# Substitutions in a nanobody against an archease domain-containing protein

The target was an archease domain-containing protein from Bifidobacterium pseudolongum.

Target sequence: MTEQKIEELEPVTPFMMRRPETLPSFDGVIPLQSSSEPARYRVVSCLSRTFNAEQVHELVMHVCRVTCVAVEILRRRQPSRILAKFAEPECIERLEYMRSLLSDYMEELAVLHKRHIYPPVEFVWLNGVLTSECKLDISLGMRVGAQTHVGGLVFERKRGRWICMMVDIG

Starting nanobody, numbered sequentially rather than by an antibody scheme: QVQLVESGGGLVQAGGSLRLSCAASRSNFKFYIMGWYRQAPGKQRELVADIDPYGRTDYADSVKGRFTIARDNAKNTAYLQMNSLKPEDTAVYYCNADHQFEPDDELWGQGTQVTVSS

Structure prediction before any mutation:
Amino acid sequence: MTEQKIEELEPVTPFMMRRPETLPSFDGVIPLQSSSEPARYRVVSCLSRTFNAEQVHELVMHVCRVTCVAVEILRRRQPSRILAKFAEPECIERLEYMRSLLSDYMEELAVLHKRHIYPPVEFVWLNGVLTSECKLDISLGMRVGAQTHVGGLVFERKRGRWICMMVDIG
Amino acid sequence: QVQLVESGGGLVQAGGSLRLSCAASRSNFKFYIMGWYRQAPGKQRELVADIDPYGRTDYADSVKGRFTIARDNAKNTAYLQMNSLKPEDTAVYYCNADHQFEPDDELWGQGTQVTVSS
């Protein structure tokens, strides 16, 4: 028996087409890098009025700095311990593992390192989600030399510091 | 050039109260994790309480329920309210300011003596 649960198309549609209130978002620009193209960021907060725009901006700048240091570690310009204040040991170990996978034929970074050429990281975009007062999920795009990379990072706030728990640069 | 100034220490009888203040001269005070540390003679300096830029607090177990840390970003000041003081709370109390994002930007006060008599 096909019960015509269409409810005979009662106007369920109008209220089903209503959208919940959009989550608060913080939009901004990553300040001038070596290039003349500013990058935009957007951070969505799932909850809370805990954050203001200035705090989110500074948090985004922190994410950018950690990402730059991660690239320095991957291209063997800096030792991995430089992240000790801002990343969990397991996160640092993952960076070290990723660094060990680089080879002469895999990445432009390996070629640039052999030639002692270290182009700056230039951010293209950054999207973040504050899933709680203490957790931030990041995805970002960046250029390093001629190559574009996508990064994924997870941060947790511990005793006032935002600590990188996971980083993946593709 | 003094950048953190503690005040409010002194002599108090057991069970009494004191309120410590730490005034900062930095315009970016709001980005600092503010903390109080103490050091008794012959002991290592230990964390007593801290408060982050978002207002989240943490306390040593030995002071939970008796001490309260607070901050006033408009006045660039952190406070430690110390209630139900015990002789073992006797120490020099140091204010600390540690920048949330700049690892080399940490400041210490010169300390203020707290003495709790039995």

All structures and effects here came from comparing computed complexes, and none was measured.

## 1. D to N at position 58 and D to S at position 98

In the starting binder, D58 in CDR2 formed a salt bridge with target R159, and D98 in CDR3 formed another with target R161. With both substitutions, the candidate was predicted to be a better binder than the starting design.

N58 rested against R159, and S98 hydrogen-bonded to R161. Neutral polar groups may have held these arginines at a lower cost of shedding water, though neither substitution could be credited alone. Both were carried forward in the current lead.

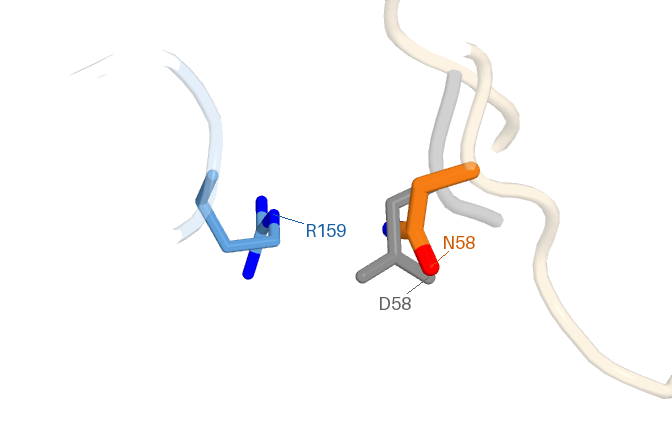
D to N at position 58, with the old side chain in gray, the new one in orange and target R159 in blue. Each close-up shows one of several predicted models, with close polar atoms joined by dashes; the discussion ignores those that don't recur across predictions.

## 2. E to D at position 102

Binder E102, in CDR3, had no stable contact with the target. When the binder carried aspartate there, its predicted affinity fell far below the current lead's.

D102 found no steady partner either, and binder Q100 lost its hydrogen bond to the backbone of target G160. The shorter side chain may have changed the loop's shape, an effect that needs no direct contact.

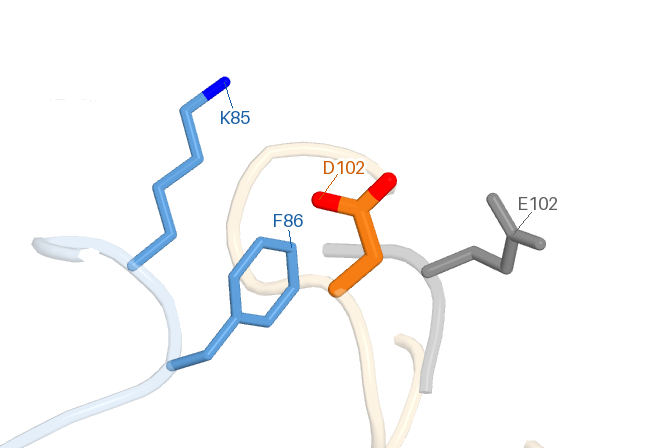
E to D at position 102, with target K85 and F86.

## 3. S to T at position 98

Binder S98 hydrogen-bonded to target R161. The candidate bearing threonine was predicted to engage the target much less tightly than the current lead.

T98 only grazed R161, and binder H99 lost its backbone hydrogen bond to that arginine. Binder F31 and D52 also lost their packing against target E54 and G160, respectively. Threonine retains the hydroxyl, so its extra methyl group probably crowded the site or shifted the loop.

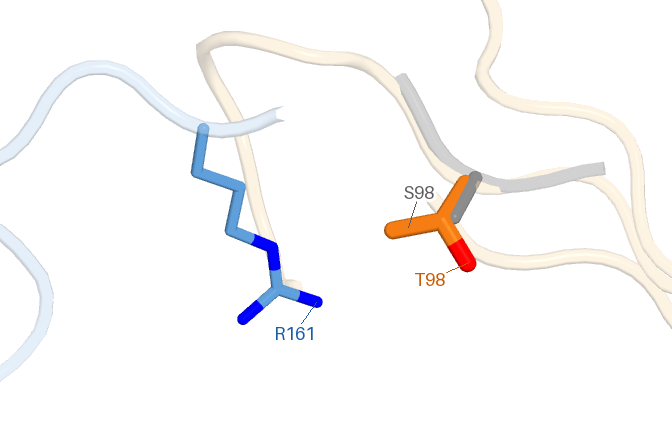
S to T at position 98, with target R161.

## 4. D to S at position 52

Binder D52, in CDR2, made a salt bridge with target R157 and lay against target G160. For predicted binding, serine was very harmful.

The candidate could not be placed reliably on the target, so its contacts were unknown. A short, neutral side chain presumably could not replace the charge pairing.

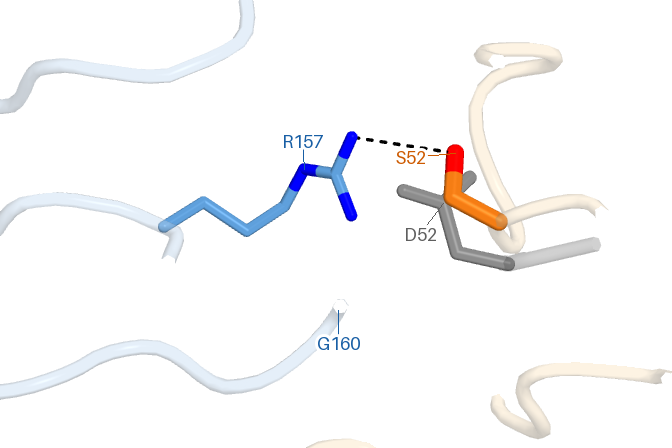
D to S at position 52, with target R157 and G160.

## 5. S to V at position 98

Valine replaced the binder serine whose hydrogen-bond partner was target R161. Predicted affinity was severely compromised relative to the current lead.

V98 scarcely reached R161. Binder F31 lost contact with target E54, binder I33 with R161, and binder D50 lost its salt bridge to target R159. Valine and threonine both branch at the beta carbon, which suggested that bulk near the backbone was their shared problem.

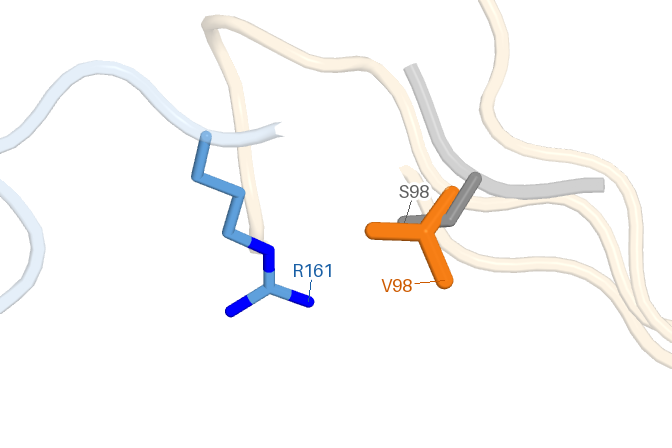
S to V at position 98, with target R161.

## 6. D to T at position 50

Binder D50, in CDR2, formed a salt bridge with target R159. Where threonine took its place, modelled affinity dropped steeply.

No dependable binding arrangement emerged. With binder position 58 already neutral, the substitution removed the remaining acidic partner of R159, a plausible cause of the drop.

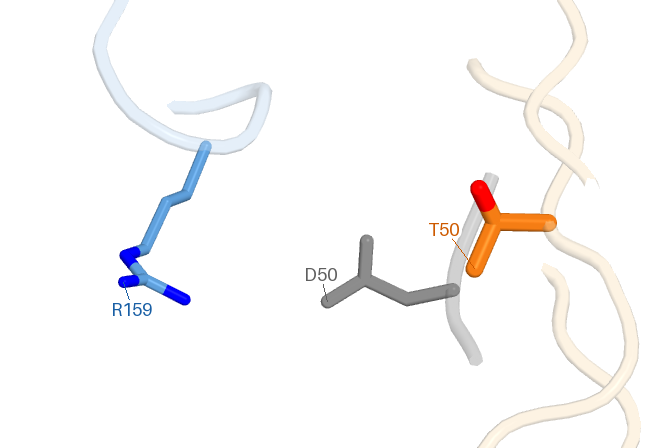
D to T at position 50, with target R159.

## 7. I to D at position 33 and P to T at position 53

Binder I33, in CDR1, sat against target G160 and R161, while P53, in CDR2, just brushed target Q55. The pair of substitutions was expected to give a far poorer binder than the current lead.

The complex was too uncertain to interpret. Aspartate may have spoiled a nonpolar contact, or losing proline may have loosened CDR2; the two effects could not be separated.

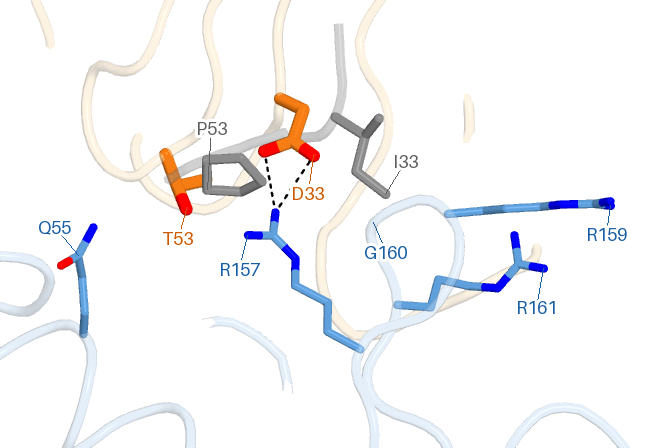
I to D at position 33 and P to T at position 53, with target Q55, R157, R159, G160 and R161.

## 8. D to N at position 50 and S to P at position 98

Binder D50 paired with the charge of target R159, and binder S98 hydrogen-bonded to target R161. With both replaced, predicted affinity fell sharply.

The binder's placement was unresolved. Asparagine lacks aspartate's charge, while proline lacks a hydroxyl and constrains the backbone, so either could have been responsible.

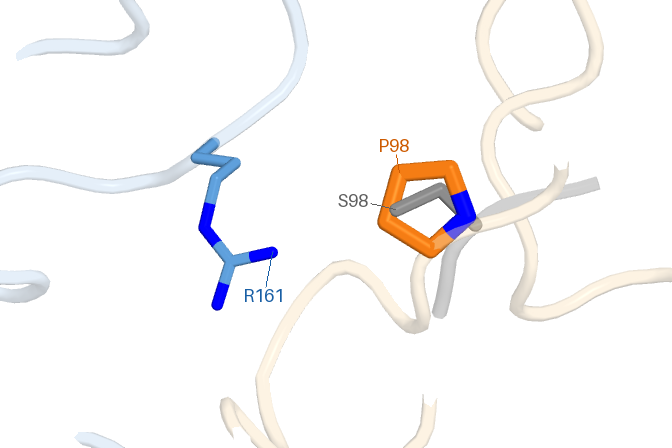
S to P at position 98, with target R161.

## 9. I to L at position 33 and Y to H at position 54

Binder I33 touched target G160 and R161. Binder Y54, in CDR2, nestled among target F51, Q55, R157 and W162, and hydrogen-bonded to W162. The candidate was modelled as holding the target far less tightly than the current lead.

No trustworthy contacts could be read. The smaller histidine ring may have underfilled the tyrosine's site, although leucine's different branching could also have mattered.

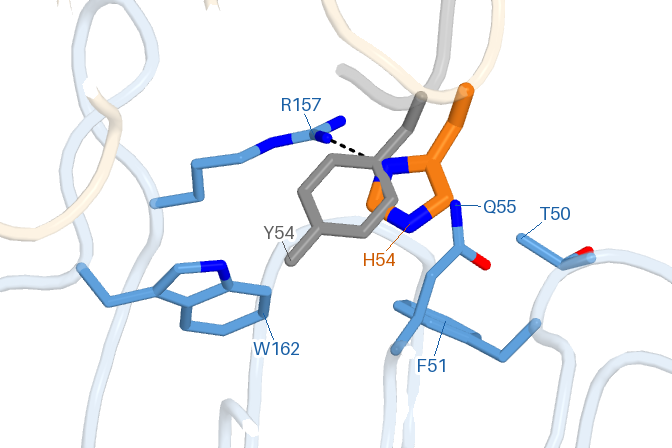
Y to H at position 54, with target T50, F51, Q55, R157 and W162.

## 10. N to Y at position 58 and S to D at position 98

Binder N58 leaned on target R159, and binder S98 hydrogen-bonded to target R161. Together, the substitutions were harmful to predicted binding, though not drastically.

Y58 still lay against R159 and D98 regained the original salt bridge, but binder I33 lost contact with R161. That packing was also absent from the starting design, hinting that serine allowed a closer fit than aspartate. The tyrosine's share remained unknown.

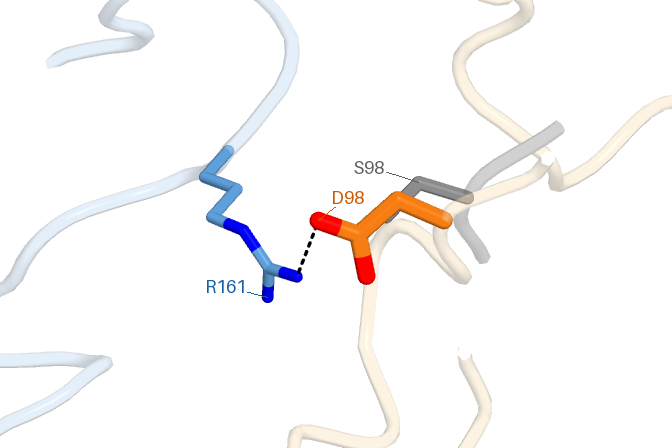
S to D at position 98, with target R161.

## 11. D to T at position 50 and Y to R at position 54

Binder D50 bridged to target R159, while binder Y54 contacted target F51, Q55, R157 and W162. Computed affinity was heavily compromised.

The candidate had no convincing position on the target. Threonine at position 50 had already caused a large loss alone, so the arginine could not be judged, although a positive charge near R157 would plausibly be repelled.

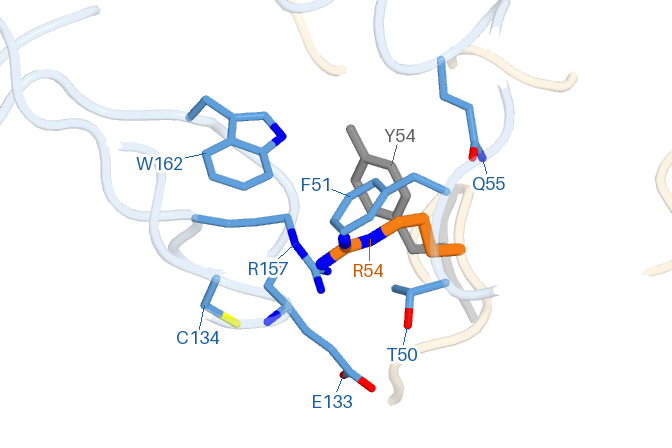
Y to R at position 54, overlaid on the earlier design's pose, with target T50, F51, Q55, E133, C134, R157 and W162.

## 12. H to Y at position 99 and F to W at position 101

In the binder's CDR3, H99 made a backbone hydrogen bond to target R161, and F101 pressed against W162 and the helical residues E58, L59 and H62 of the target. Where both rings were enlarged, predicted affinity slipped far below the current lead's.

Y99 and W101 kept those contacts. Binder E102 even gained a salt bridge with target K85, and binder P103 came to touch R161. The contacts did not explain the loss.

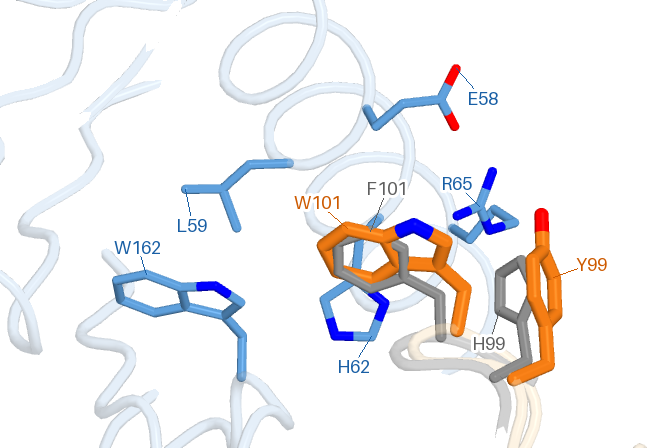
H to Y at position 99 and F to W at position 101, with target E58, L59, H62, R65 and W162.

## 13. D to E at position 104

Binder D104, in CDR3, formed a salt bridge with target K85. With glutamate there, the binder was predicted to be about on par with the current lead.

E104 made only glancing contact with K85, suggesting that this bridge contributed little. The current lead kept its aspartate.

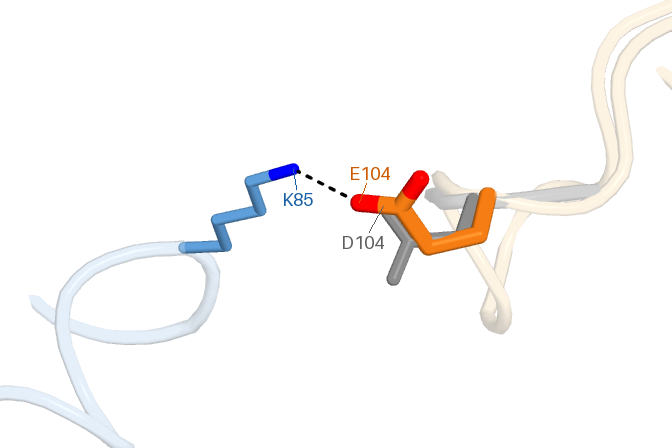
D to E at position 104, with target K85.

## 14. F to I at position 31 and Y to F at position 54

Binder F31, in CDR1, lay across the target's helical E54 and E58. Binder Y54 touched target F51, Q55, R157 and W162, hydrogen-bonding to the last. When the binder carried both substitutions, its expected affinity fell a long way.

The bound arrangement was uncertain. Losing the flat ring at position 31, the hydroxyl at position 54, or both could have been the cause.

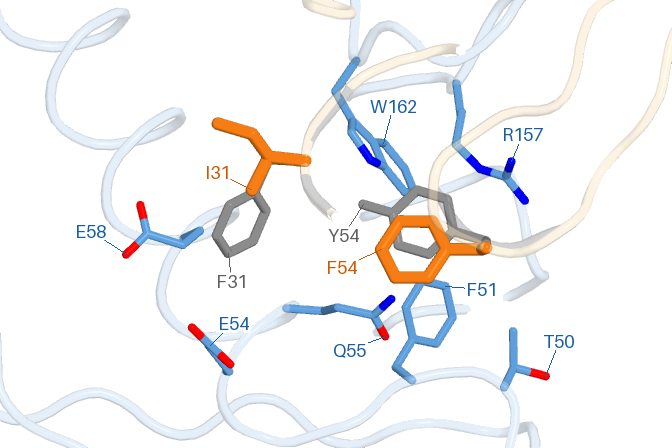
F to I at position 31 and Y to F at position 54, overlaid on the earlier design's pose, with target T50, F51, E54, Q55, E58, R157 and W162.

## 15. Q to E at position 100

Binder Q100, in CDR3, hydrogen-bonded to the backbone of target G160. The candidate bearing glutamate was predicted to bind much more weakly than the current lead.

No reliable complex resulted. Glutamine's amide can donate a hydrogen bond to a backbone carbonyl and charged glutamate cannot, which may have outweighed any attraction to nearby target arginines.

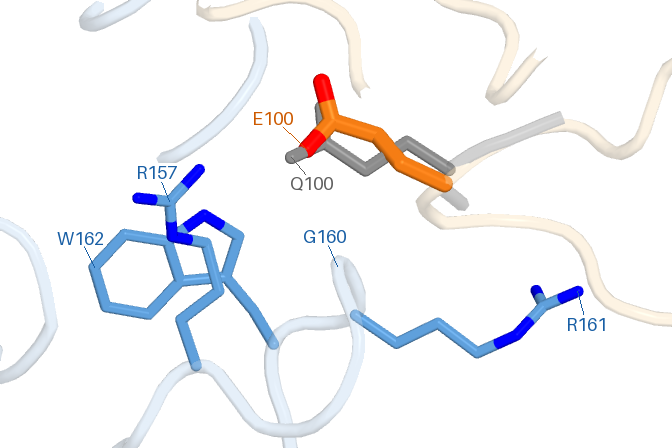
Q to E at position 100, with target R157, G160, R161 and W162.

## 16. R to D at position 56

Binder R56, in CDR2, held its positive charge close to that of target R157. For predicted binding, reversing the charge was beneficial.

D56 formed a salt bridge with R157, although it also sat near the negative target E133. Turning repulsion into attraction apparently outweighed that drawback. This candidate became the current lead.

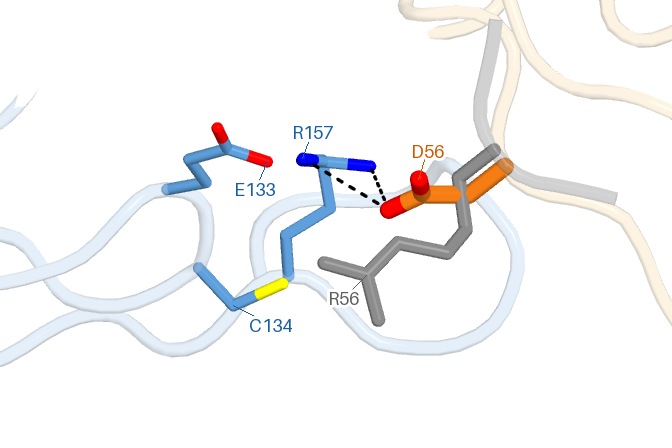
R to D at position 56, with target E133, C134 and R157.

## 17. D to H at position 52

Binder D52 lay against target G160 and now shared target R157 with binder D56. With histidine at position 52, predicted affinity was badly compromised.

As with serine, the binder could not be positioned with confidence. Both substitutions removed the negative charge, suggesting that it was needed here and that D56 could not stand in for it.

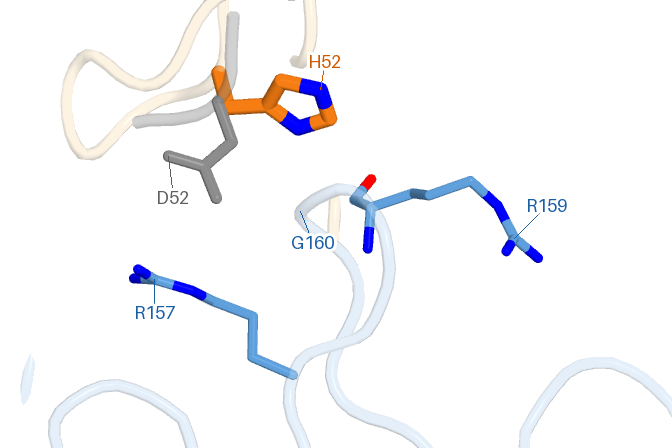
D to H at position 52, with target R157, R159 and G160.

## What this target wants from a binder

The best design combined R to D at position 56, D to N at position 58 and D to S at position 98. It was predicted to bind far better than the starting design, with a confidently modelled interface.

Final sequence: QVQLVESGGGLVQAGGSLRLSCAASRSNFKFYIMGWYRQAPGKQRELVADIDPYGDTNYADSVKGRFTIARDNAKNTAYLQMNSLKPEDTAVYYCNASHQFEPDDELWGQGTQVTVSS

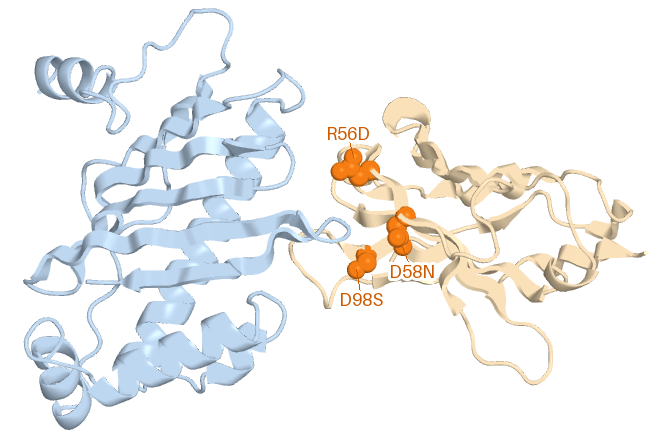
The final complex, with the target in pale blue, the binder in pale orange and the side chains that differ from the start as orange spheres.

The predictions favored carefully placed acids facing the target's arginine-rich stretch: binder D50 against R159, and binder D52 and D56 against R157. More negative charge was not always better. Neutral N58 and small S98 were preferred as a pair over two aspartates, and binder Q100 was preferred over glutamate at the backbone of target G160.

Packing came from binder F31 and F101 on the target's helical surface, binder I33 against target G160 and R161, and binder Y54 beside target W162. The predictions favored keeping these residues, though each was changed only alongside another substitution. Binder K30, paired with target E54, and binder P103, against target K85 and F86, went untested, while position 104 tolerated either acid.

In the binder, the predictions argued against removing the acids at positions 50 and 52, arginine at position 56, beta-branching at position 98, enlarging the rings at positions 99 and 101 together, and shortening E102 to aspartate.